# An antibody Fv against the strands of YabP

A phenylalanine stands out among the asparagines and aliphatic side chains of this largely β-strand site on YabP, a sporulation protein from Bacillota. Nothing here comes from a binding experiment: every structure and every effect is predicted.

Target sequence: MEDKIIQILSLENRERLNITGVEKVDNFNDEVVILSTNKGKLTIKGINLTINKLNVDEGKITTNGQINSLIYTENNKEKVGLIKKLFR

Starting Fv: VH: QVQLVQSGAEVKKPGASVKVSCRASGYTFKYYFIHWVRQAPGQGLEWMGWSLHGSGEANYTQKFQGRVTLTTDTSINTAYMELSRLRPDDTAVYYCARLAWDVDSEDDNLPWGQGTLVTVSS VL: QSVLTQPPSASGSPGQSVTISCTGTSNDYVYYGDFSWYQHHPGKAPKLMIYENSKRPSGVPDRFSGSKSGNTASLTVSGLQAEDEADYYCNSRGPGNIVVFGGGTKLTVL

A model of the two together, with the target as the first chain:
Amino acid sequence: MEDKIIQILSLENRERLNITGVEKVDNFNDEVVILSTNKGKLTIKGINLTINKLNVDEGKITTNGQINSLIYTENNKEKVGLIKKLFR
Amino acid sequence: QVQLVQSGAEVKKPGASVKVSCRASGYTFKYYFIHWVRQAPGQGLEWMGWSLHGSGEANYTQKFQGRVTLTTDTSINTAYMELSRLRPDDTAVYYCARLAWDVDSEDDNLPWGQGTLVTVSS
Amino acid sequence: QSVLTQPPSASGSPGQSVTISCTGTSNDYVYYGDFSWYQHHPGKAPKLMIYENSKRPSGVPDRFSGSKSGNTASLTVSGLQAEDEADYYCNSRGPGNIVVFGGGTKLTVL
Repeated sequence: MEDKIIQILSLENRERLNITGVEKVDNFNDEVVILSTNKGKLTIKGINLTINKLNVDEGKITTNGQINSLIYTENNKEKVGLIKKLFR
Repeated sequence: QVQLVQSGAEVKKPGASVKVSCRASGYTFKYYFIHWVRQAPGQGLEWMGWSLHGSGEANYTQKFQGRVTLTTDTSINTAYMELSRLRPDDTAVYYCARLAWDVDSEDDNLPWGQGTLVTVSS
Repeated sequence: QSVLTQPPSASGSPGQSVTISCTGTSNDYVYYGDFSWYQHHPGKAPKLMIYENSKRPSGVPDRFSGSKSGNTASLTVSGLQAEDEADYYCNSRGPGNIVVFGGGTKLTVL
């Protein structure tokens, strides 16, 4: 539909992460949060994670805990296929 | 208006199962936690678990030891709590609810369902 | 497992103030961020009175106030009225969004 939401990530003290542009929570437990976002899949790993302020309709999420990593994964065939073309 | 409406009271025998429904309206059901909380006669509120419909994830307290199943049907905006191998001490009012950490919308009174009395008697 | 401890009862006369405490264990302060408070009249669904330690939802009178110091949350009801007689539960959560309710406090208006 519209993909005009500007994604903002705000990480405070490695303990509080605010994220916009969230479309879906794909997986969640106390060590991992996996999100589908308007900028790709975002994997958050940490310790004692909680989700606060969940409003996926507005594309907002707050995660608390010790944040150890934030990794965007571009998980689509077009990128993988493009990389193979460049090396073959 | 944000609303959670539960199915009616149930009377069950020990060893049976019960499935309580919770129909949501007034918000985009499939993207938010639904919690299940019960209160036995003379007891406090006891959290049972949550489900997160967008992810298919659910989490339960260990007390229920695989007896509780939380599911959803997003086509009709309905959550379900199934409790199996019922015992007389499972007699309680069962609530579905949205809880406090999701209060940044136009409606900051997060709803609880009206409660479903489940009576387990021999 | 985490426990939130509340006094089993509290009381006050109309117009007075009552404070109900809710204390987590030492391990809970690492996992519990914010406290919420619910009012529960028999035969009705619980009602959210305080969230994020001290915020009130729309429609909750300002005579209900909340605070937090360390692992102890407090609910203060000032200007007590007869309709405030109810059970009050504190609530918090831990890792993986597990939820803990306190044991509840029966508030009696004398």

Numbering runs sequentially along each chain rather than by an antibody scheme. Binder residues are marked heavy or light, and unmarked residues belong to the target. Each mutant is built on and compared with the baseline, the best design up to that point.

In the starting model, that phenylalanine, F28, lies against heavy F33, heavy W50 and light N97. CDR-L3 hydrogen-bonds along the L49–N52 stretch, CDR-H2 meets V25 and N27, and CDR-H1 reaches L54 and V56.

## CDR-L3 and the neighboring heavy loops

For heavy S105->H + light N97->F, predicted affinity is sharply down. Heavy S105, in CDR-H3, has no lasting target contact, whereas light N97, in CDR-L3, rests against F28, T50 and I51 and hydrogen-bonds to the I51 backbone. The mutant cannot be placed reliably, so its own contacts are unknown. A phenyl ring cannot replace the amide's hydrogen bond, which is a plausible cause.

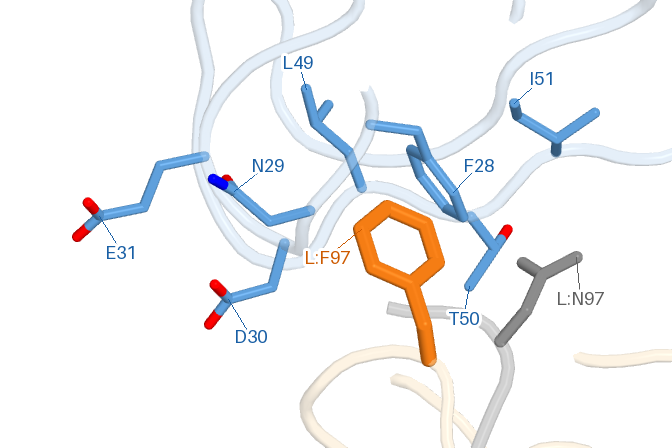
Light N97->F overlaid on the baseline pose near F28, T50 and I51, with the old side chain gray, the new one orange and target residues blue. The close-ups each come from a single predicted structure, whose polar contacts are dashed; the description keeps to bonds found in a majority of the models.

The consequence of light R93->K + light G96->R for complex formation is a large predicted loss. In the baseline, light R93 hydrogen-bonds to T50, N52 and the I51 backbone, and light G96 pairs backbone to backbone with L49. No dependable pose emerges for the mutant. Lysine keeps the charge but lacks arginine's broad array of donors, and a side chain at light 96 may hinder the close backbone approach.

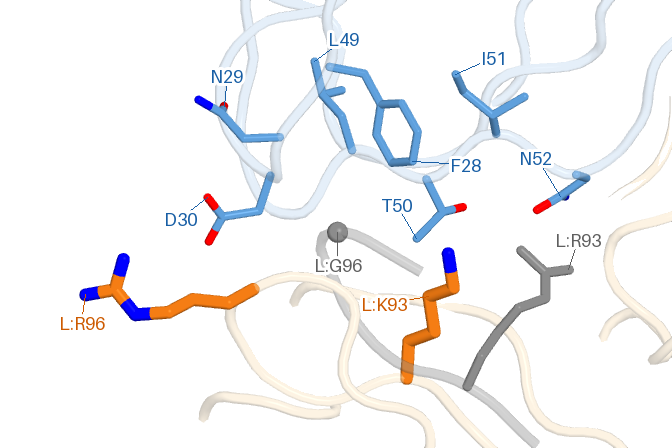
Light R93->K + light G96->R beside L49, T50, I51 and N52.

According to the structural model, heavy D102->Y + light N97->S greatly decreases binding. Heavy D102, in CDR-H3, only grazes L54, and the mutant's placement is uncertain. Serine is polar but shorter than asparagine, so it may be unable both to reach the I51 backbone and to cover F28.

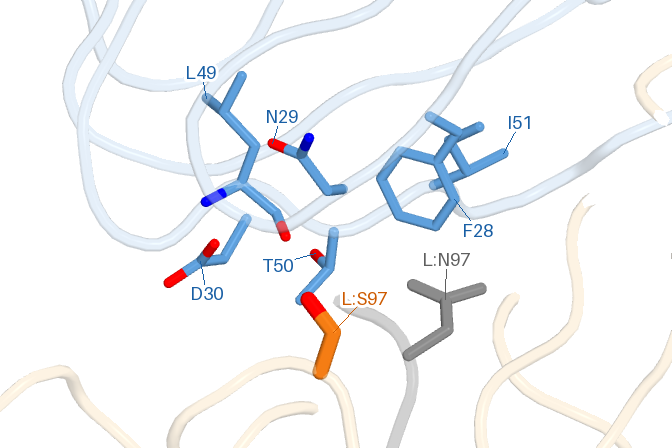
Light N97->S overlaid on the baseline pose near F28, T50 and I51.

The expected effect of heavy D102->F + light P95->V on affinity is strongly detrimental. Light P95 sits against D30 and N48, directly before the glycine that pairs with L49, and its ring may hold that turn in shape. With no trustworthy pose, a loosened turn cannot be distinguished from a poorly accommodated aromatic at heavy 102.

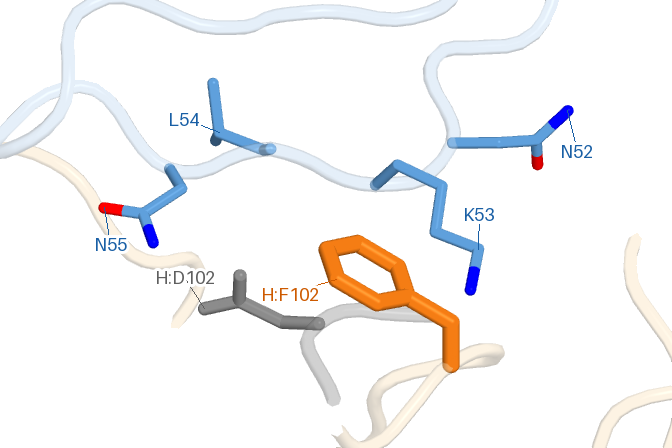
Heavy D102->F overlaid on the baseline pose near K53, L54 and N55.

With heavy F33->V + light P95->Y in place, the binder is predicted to fall far short of the baseline. Heavy F33, in CDR-H1, spans F28, I51 and L54, a hydrophobic patch that valine is probably too small to cover. Tyrosine at light 95, like valine, gives up proline's backbone constraint. The model finds no convincing arrangement, and either mutation could be responsible.

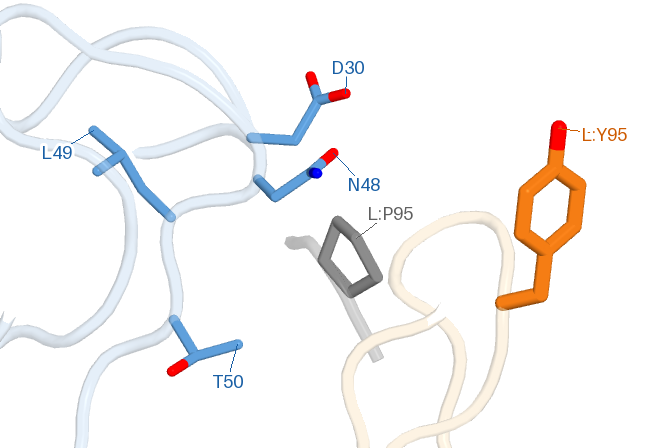
Light P95->Y overlaid on the baseline pose near D30, N48 and L49.

Applied to the baseline, heavy W101->G + light N97->S strongly disfavors predicted binding. Heavy W101 only brushes I51, N52 and K53, although replacing it with glycine could loosen CDR-H3. The pose is again unresolved. The shared serine at light 97 is a suspect in both mutants that carry it, but it is never tested alone.

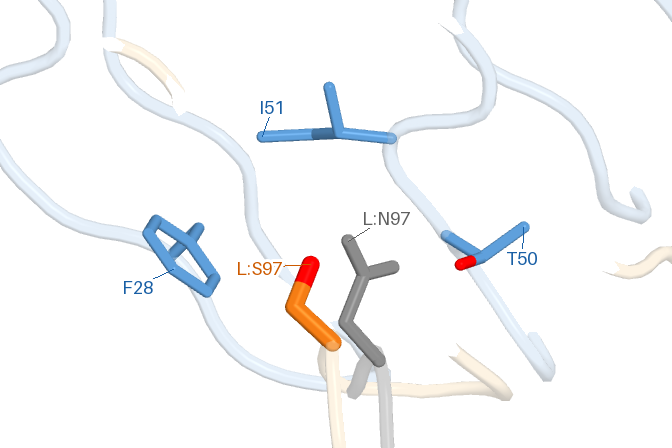
Light N97->S beside F28, T50 and I51.

## The CDR1 loops and the surroundings of F28

For heavy K30->Y + light Y29->N, predicted affinity is up. Heavy K30 has no lasting contact, while the tyrosine lightly touches V56, and neighboring heavy Y31 gains packing against K24. Light 29 makes no steady contact before or after. The gain may reflect a better-seated CDR-H1, though neither mutation is isolated. Both are carried into the new baseline.

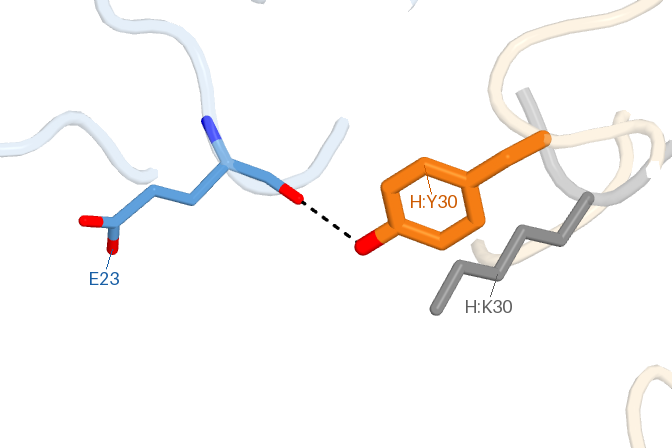
Heavy K30->Y near E23, with the previous binder overlaid on the new pose.

Heavy Y30->F + light N97->W brings a large computed loss in complex formation. The first mutation removes a hydroxyl from a residue that scarcely reaches V56. The second puts a bulky indole where asparagine lies against F28 and bonds to the I51 backbone. Crowding there seems the likelier cause, but the mutant has no reliable pose to confirm it.

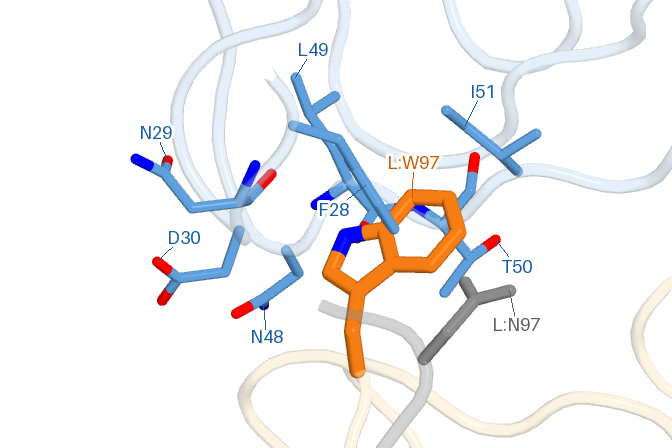
Light N97->W overlaid on the baseline pose near F28, T50 and I51.

In the model, heavy L52->F + light N97->F decreases binding greatly. Heavy L52, in CDR-H2, normally contacts V25, and the mutant cannot be positioned with confidence. Although an aromatic partner for F28 looks chemically attractive, phenylalanine at light 97 would leave the I51 backbone without its side-chain bonding partner.

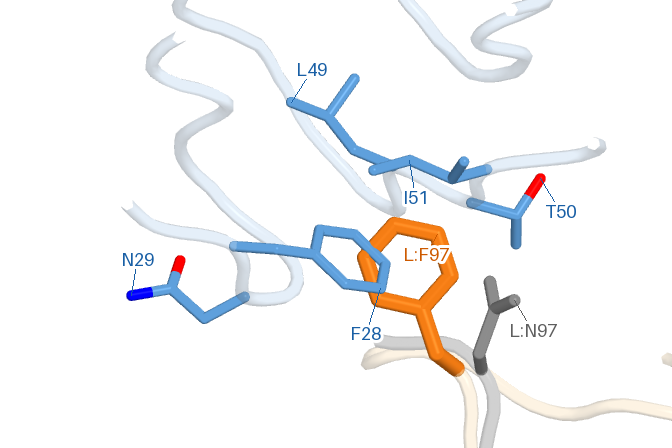
Light N97->F overlaid on the baseline pose near F28, L49 and I51.

## CDR-H2 and the V25–N27 strand

The predicted effect of heavy F29->Y + heavy E57->L on affinity is beneficial. Heavy E57 lies against D26 and N27; leucine keeps those contacts and extends to V25. This plausibly helps by removing a negative charge beside D26 and covering a nonpolar side chain. Heavy 29 goes from no steady contact to a faint one with D57, and light Y31 gains packing on N48. The two mutations share the credit and both enter the baseline.

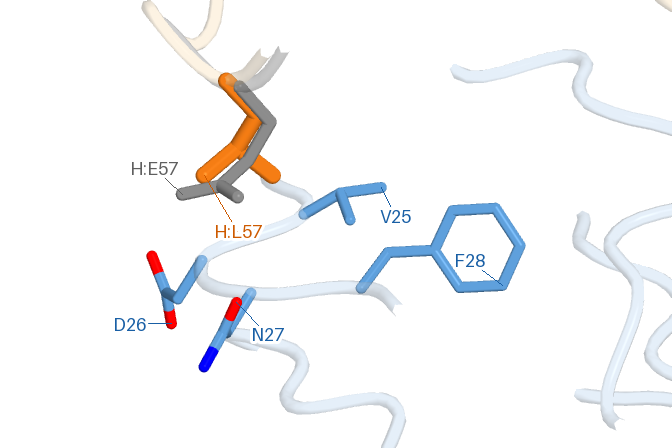
Heavy E57->L beside V25, D26, N27 and F28.

With heavy L57->T + heavy W101->G, the binder is expected to underperform the baseline by a wide margin. Threonine retains N27 but loses V25 and D26, and glycine at heavy 101 still skims I51 and N52 but no longer K53. Farther away, heavy F33 loses F28, light Y31 loses N48, and light R93 loses its bond to the I51 backbone. A new hydrogen bond from heavy S55 to the V25 backbone does not compensate. Removing bulk from two loops appears to unsettle the wider interface.

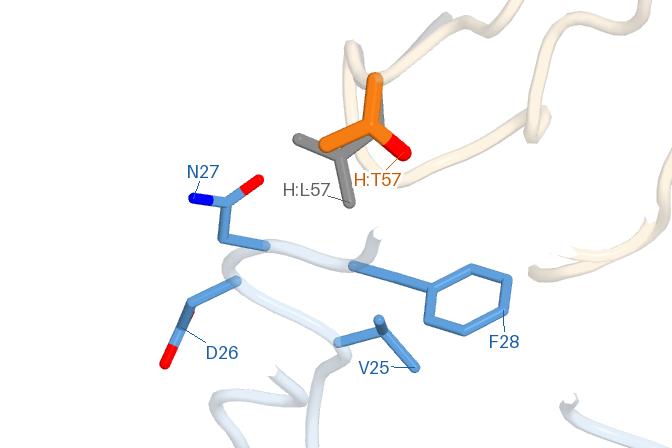
Heavy L57->T beside V25, D26 and N27.

Applied to the baseline, heavy L52->A + heavy V103->L disfavors binding in the prediction. Alanine loses the leucine's contact with V25, probably because it is too short. Heavy 103 stays marginal, exchanging slight contact with N52 and L54 for slight contact with K53, and light Y31 no longer rests on N48.

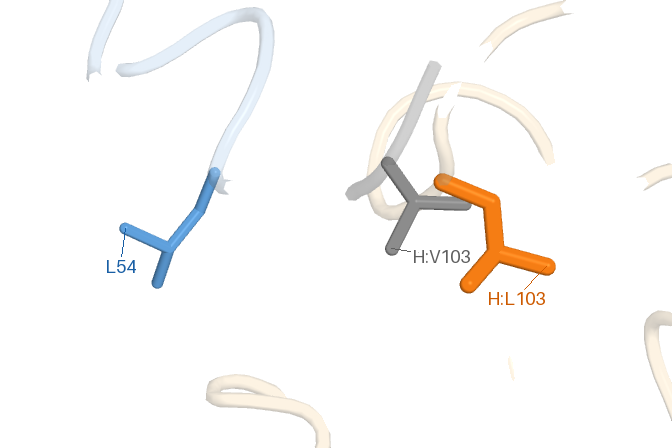
Heavy V103->L near L54.

## Around N48, V25 and I51

For light P95->E + light N97->V, computed affinity is steeply down. Proline's contact with N48 and asparagine's contacts with F28 and I51 are both at stake, and no credible pose results. Glutamate frees the turn and may bring a negative charge near D30, while valine has no hydrogen-bonding side chain.

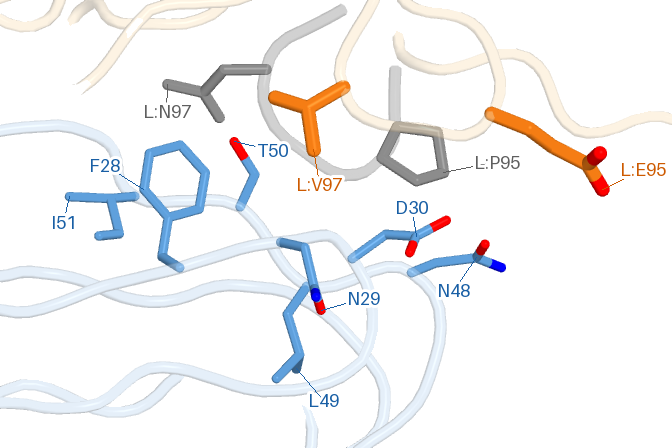
Light P95->E + light N97->V near F28, D30, N48 and I51.

Heavy Y30->L + heavy L52->F gives a predicted loss in complex formation. Leucine at heavy 30 gives up the tyrosine's faint contact with D57 in this baseline. Phenylalanine at heavy 52 meets V25 just as leucine does, gaining no new partner for its extra size. These small contact changes do not clearly explain the decline.

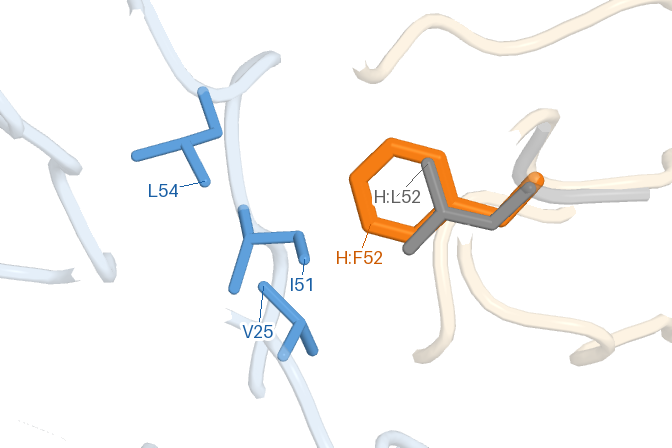
Heavy L52->F beside V25, I51 and L54.

According to the model, heavy Y30->K + light N97->M greatly decreases binding. Methionine lies against F28 and I51, but the hydrogen bond to the I51 backbone is gone. The restored lysine at heavy 30 bonds to D57 through its backbone, while heavy L57 loses V25. The result suggests that nonpolar contact cannot replace the asparagine's bond, though the reversion at heavy 30 may also contribute.

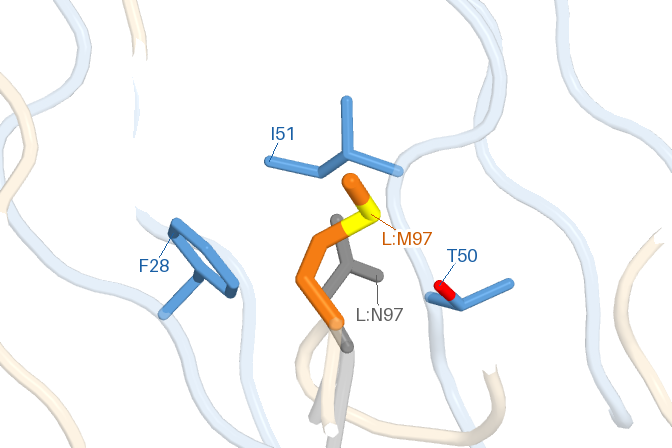
Light N97->M beside F28, T50 and I51.

## What the site asks of a binder

The best design carries heavy F29->Y + heavy K30->Y + heavy E57->L + light Y29->N. It is predicted to bind far better than the starting Fv, and its interface is modelled with confidence.

Final Fv: VH: QVQLVQSGAEVKKPGASVKVSCRASGYTYYYYFIHWVRQAPGQGLEWMGWSLHGSGLANYTQKFQGRVTLTTDTSINTAYMELSRLRPDDTAVYYCARLAWDVDSEDDNLPWGQGTLVTVSS VL: QSVLTQPPSASGSPGQSVTISCTGTSNDNVYYGDFSWYQHHPGKAPKLMIYENSKRPSGVPDRFSGSKSGNTASLTVSGLQAEDEADYYCNSRGPGNIVVFGGGTKLTVL

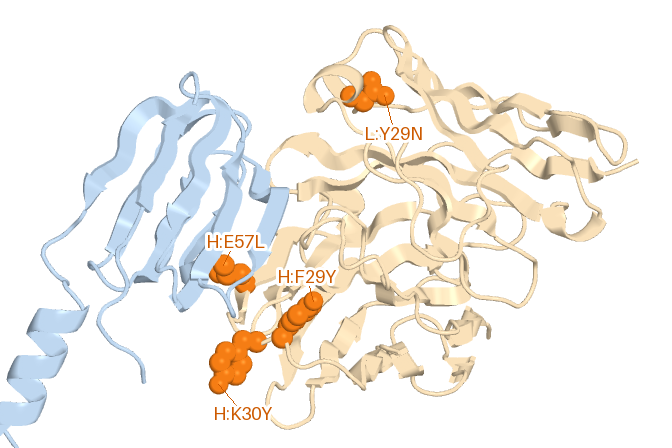
The final complex, with the target pale blue, the binder pale orange and side chains that differ from the start as orange spheres.

The predictions favor keeping CDR-L3 as a precise polar partner for the N48–N52 stretch. That means arginine at light 93 for N52 and the I51 backbone, proline at light 95 against N48, glycine at light 96 for pairing with L49, and asparagine at light 97 between F28 and the I51 backbone. Light Y31 adds a hydrogen bond to N48.

On the heavy chain, they favor aromatic cover: heavy F33 and heavy W50 on F28, and heavy Y31 across K24, L54 and V56. Leucines at heavy 52 and 57 suit the V25–N27 strand, and tyrosines at heavy 29 and 30 accompany the predicted gains despite little direct contact.

The changes to avoid are aromatic, aliphatic or shorter replacements for light N97, loss of the CDR-L3 proline or glycine, smaller side chains over F28 or V25, and probably an acidic residue beside D26. Because every mutant carries two mutations, these preferences are inferences from combinations, and real binding remains untested.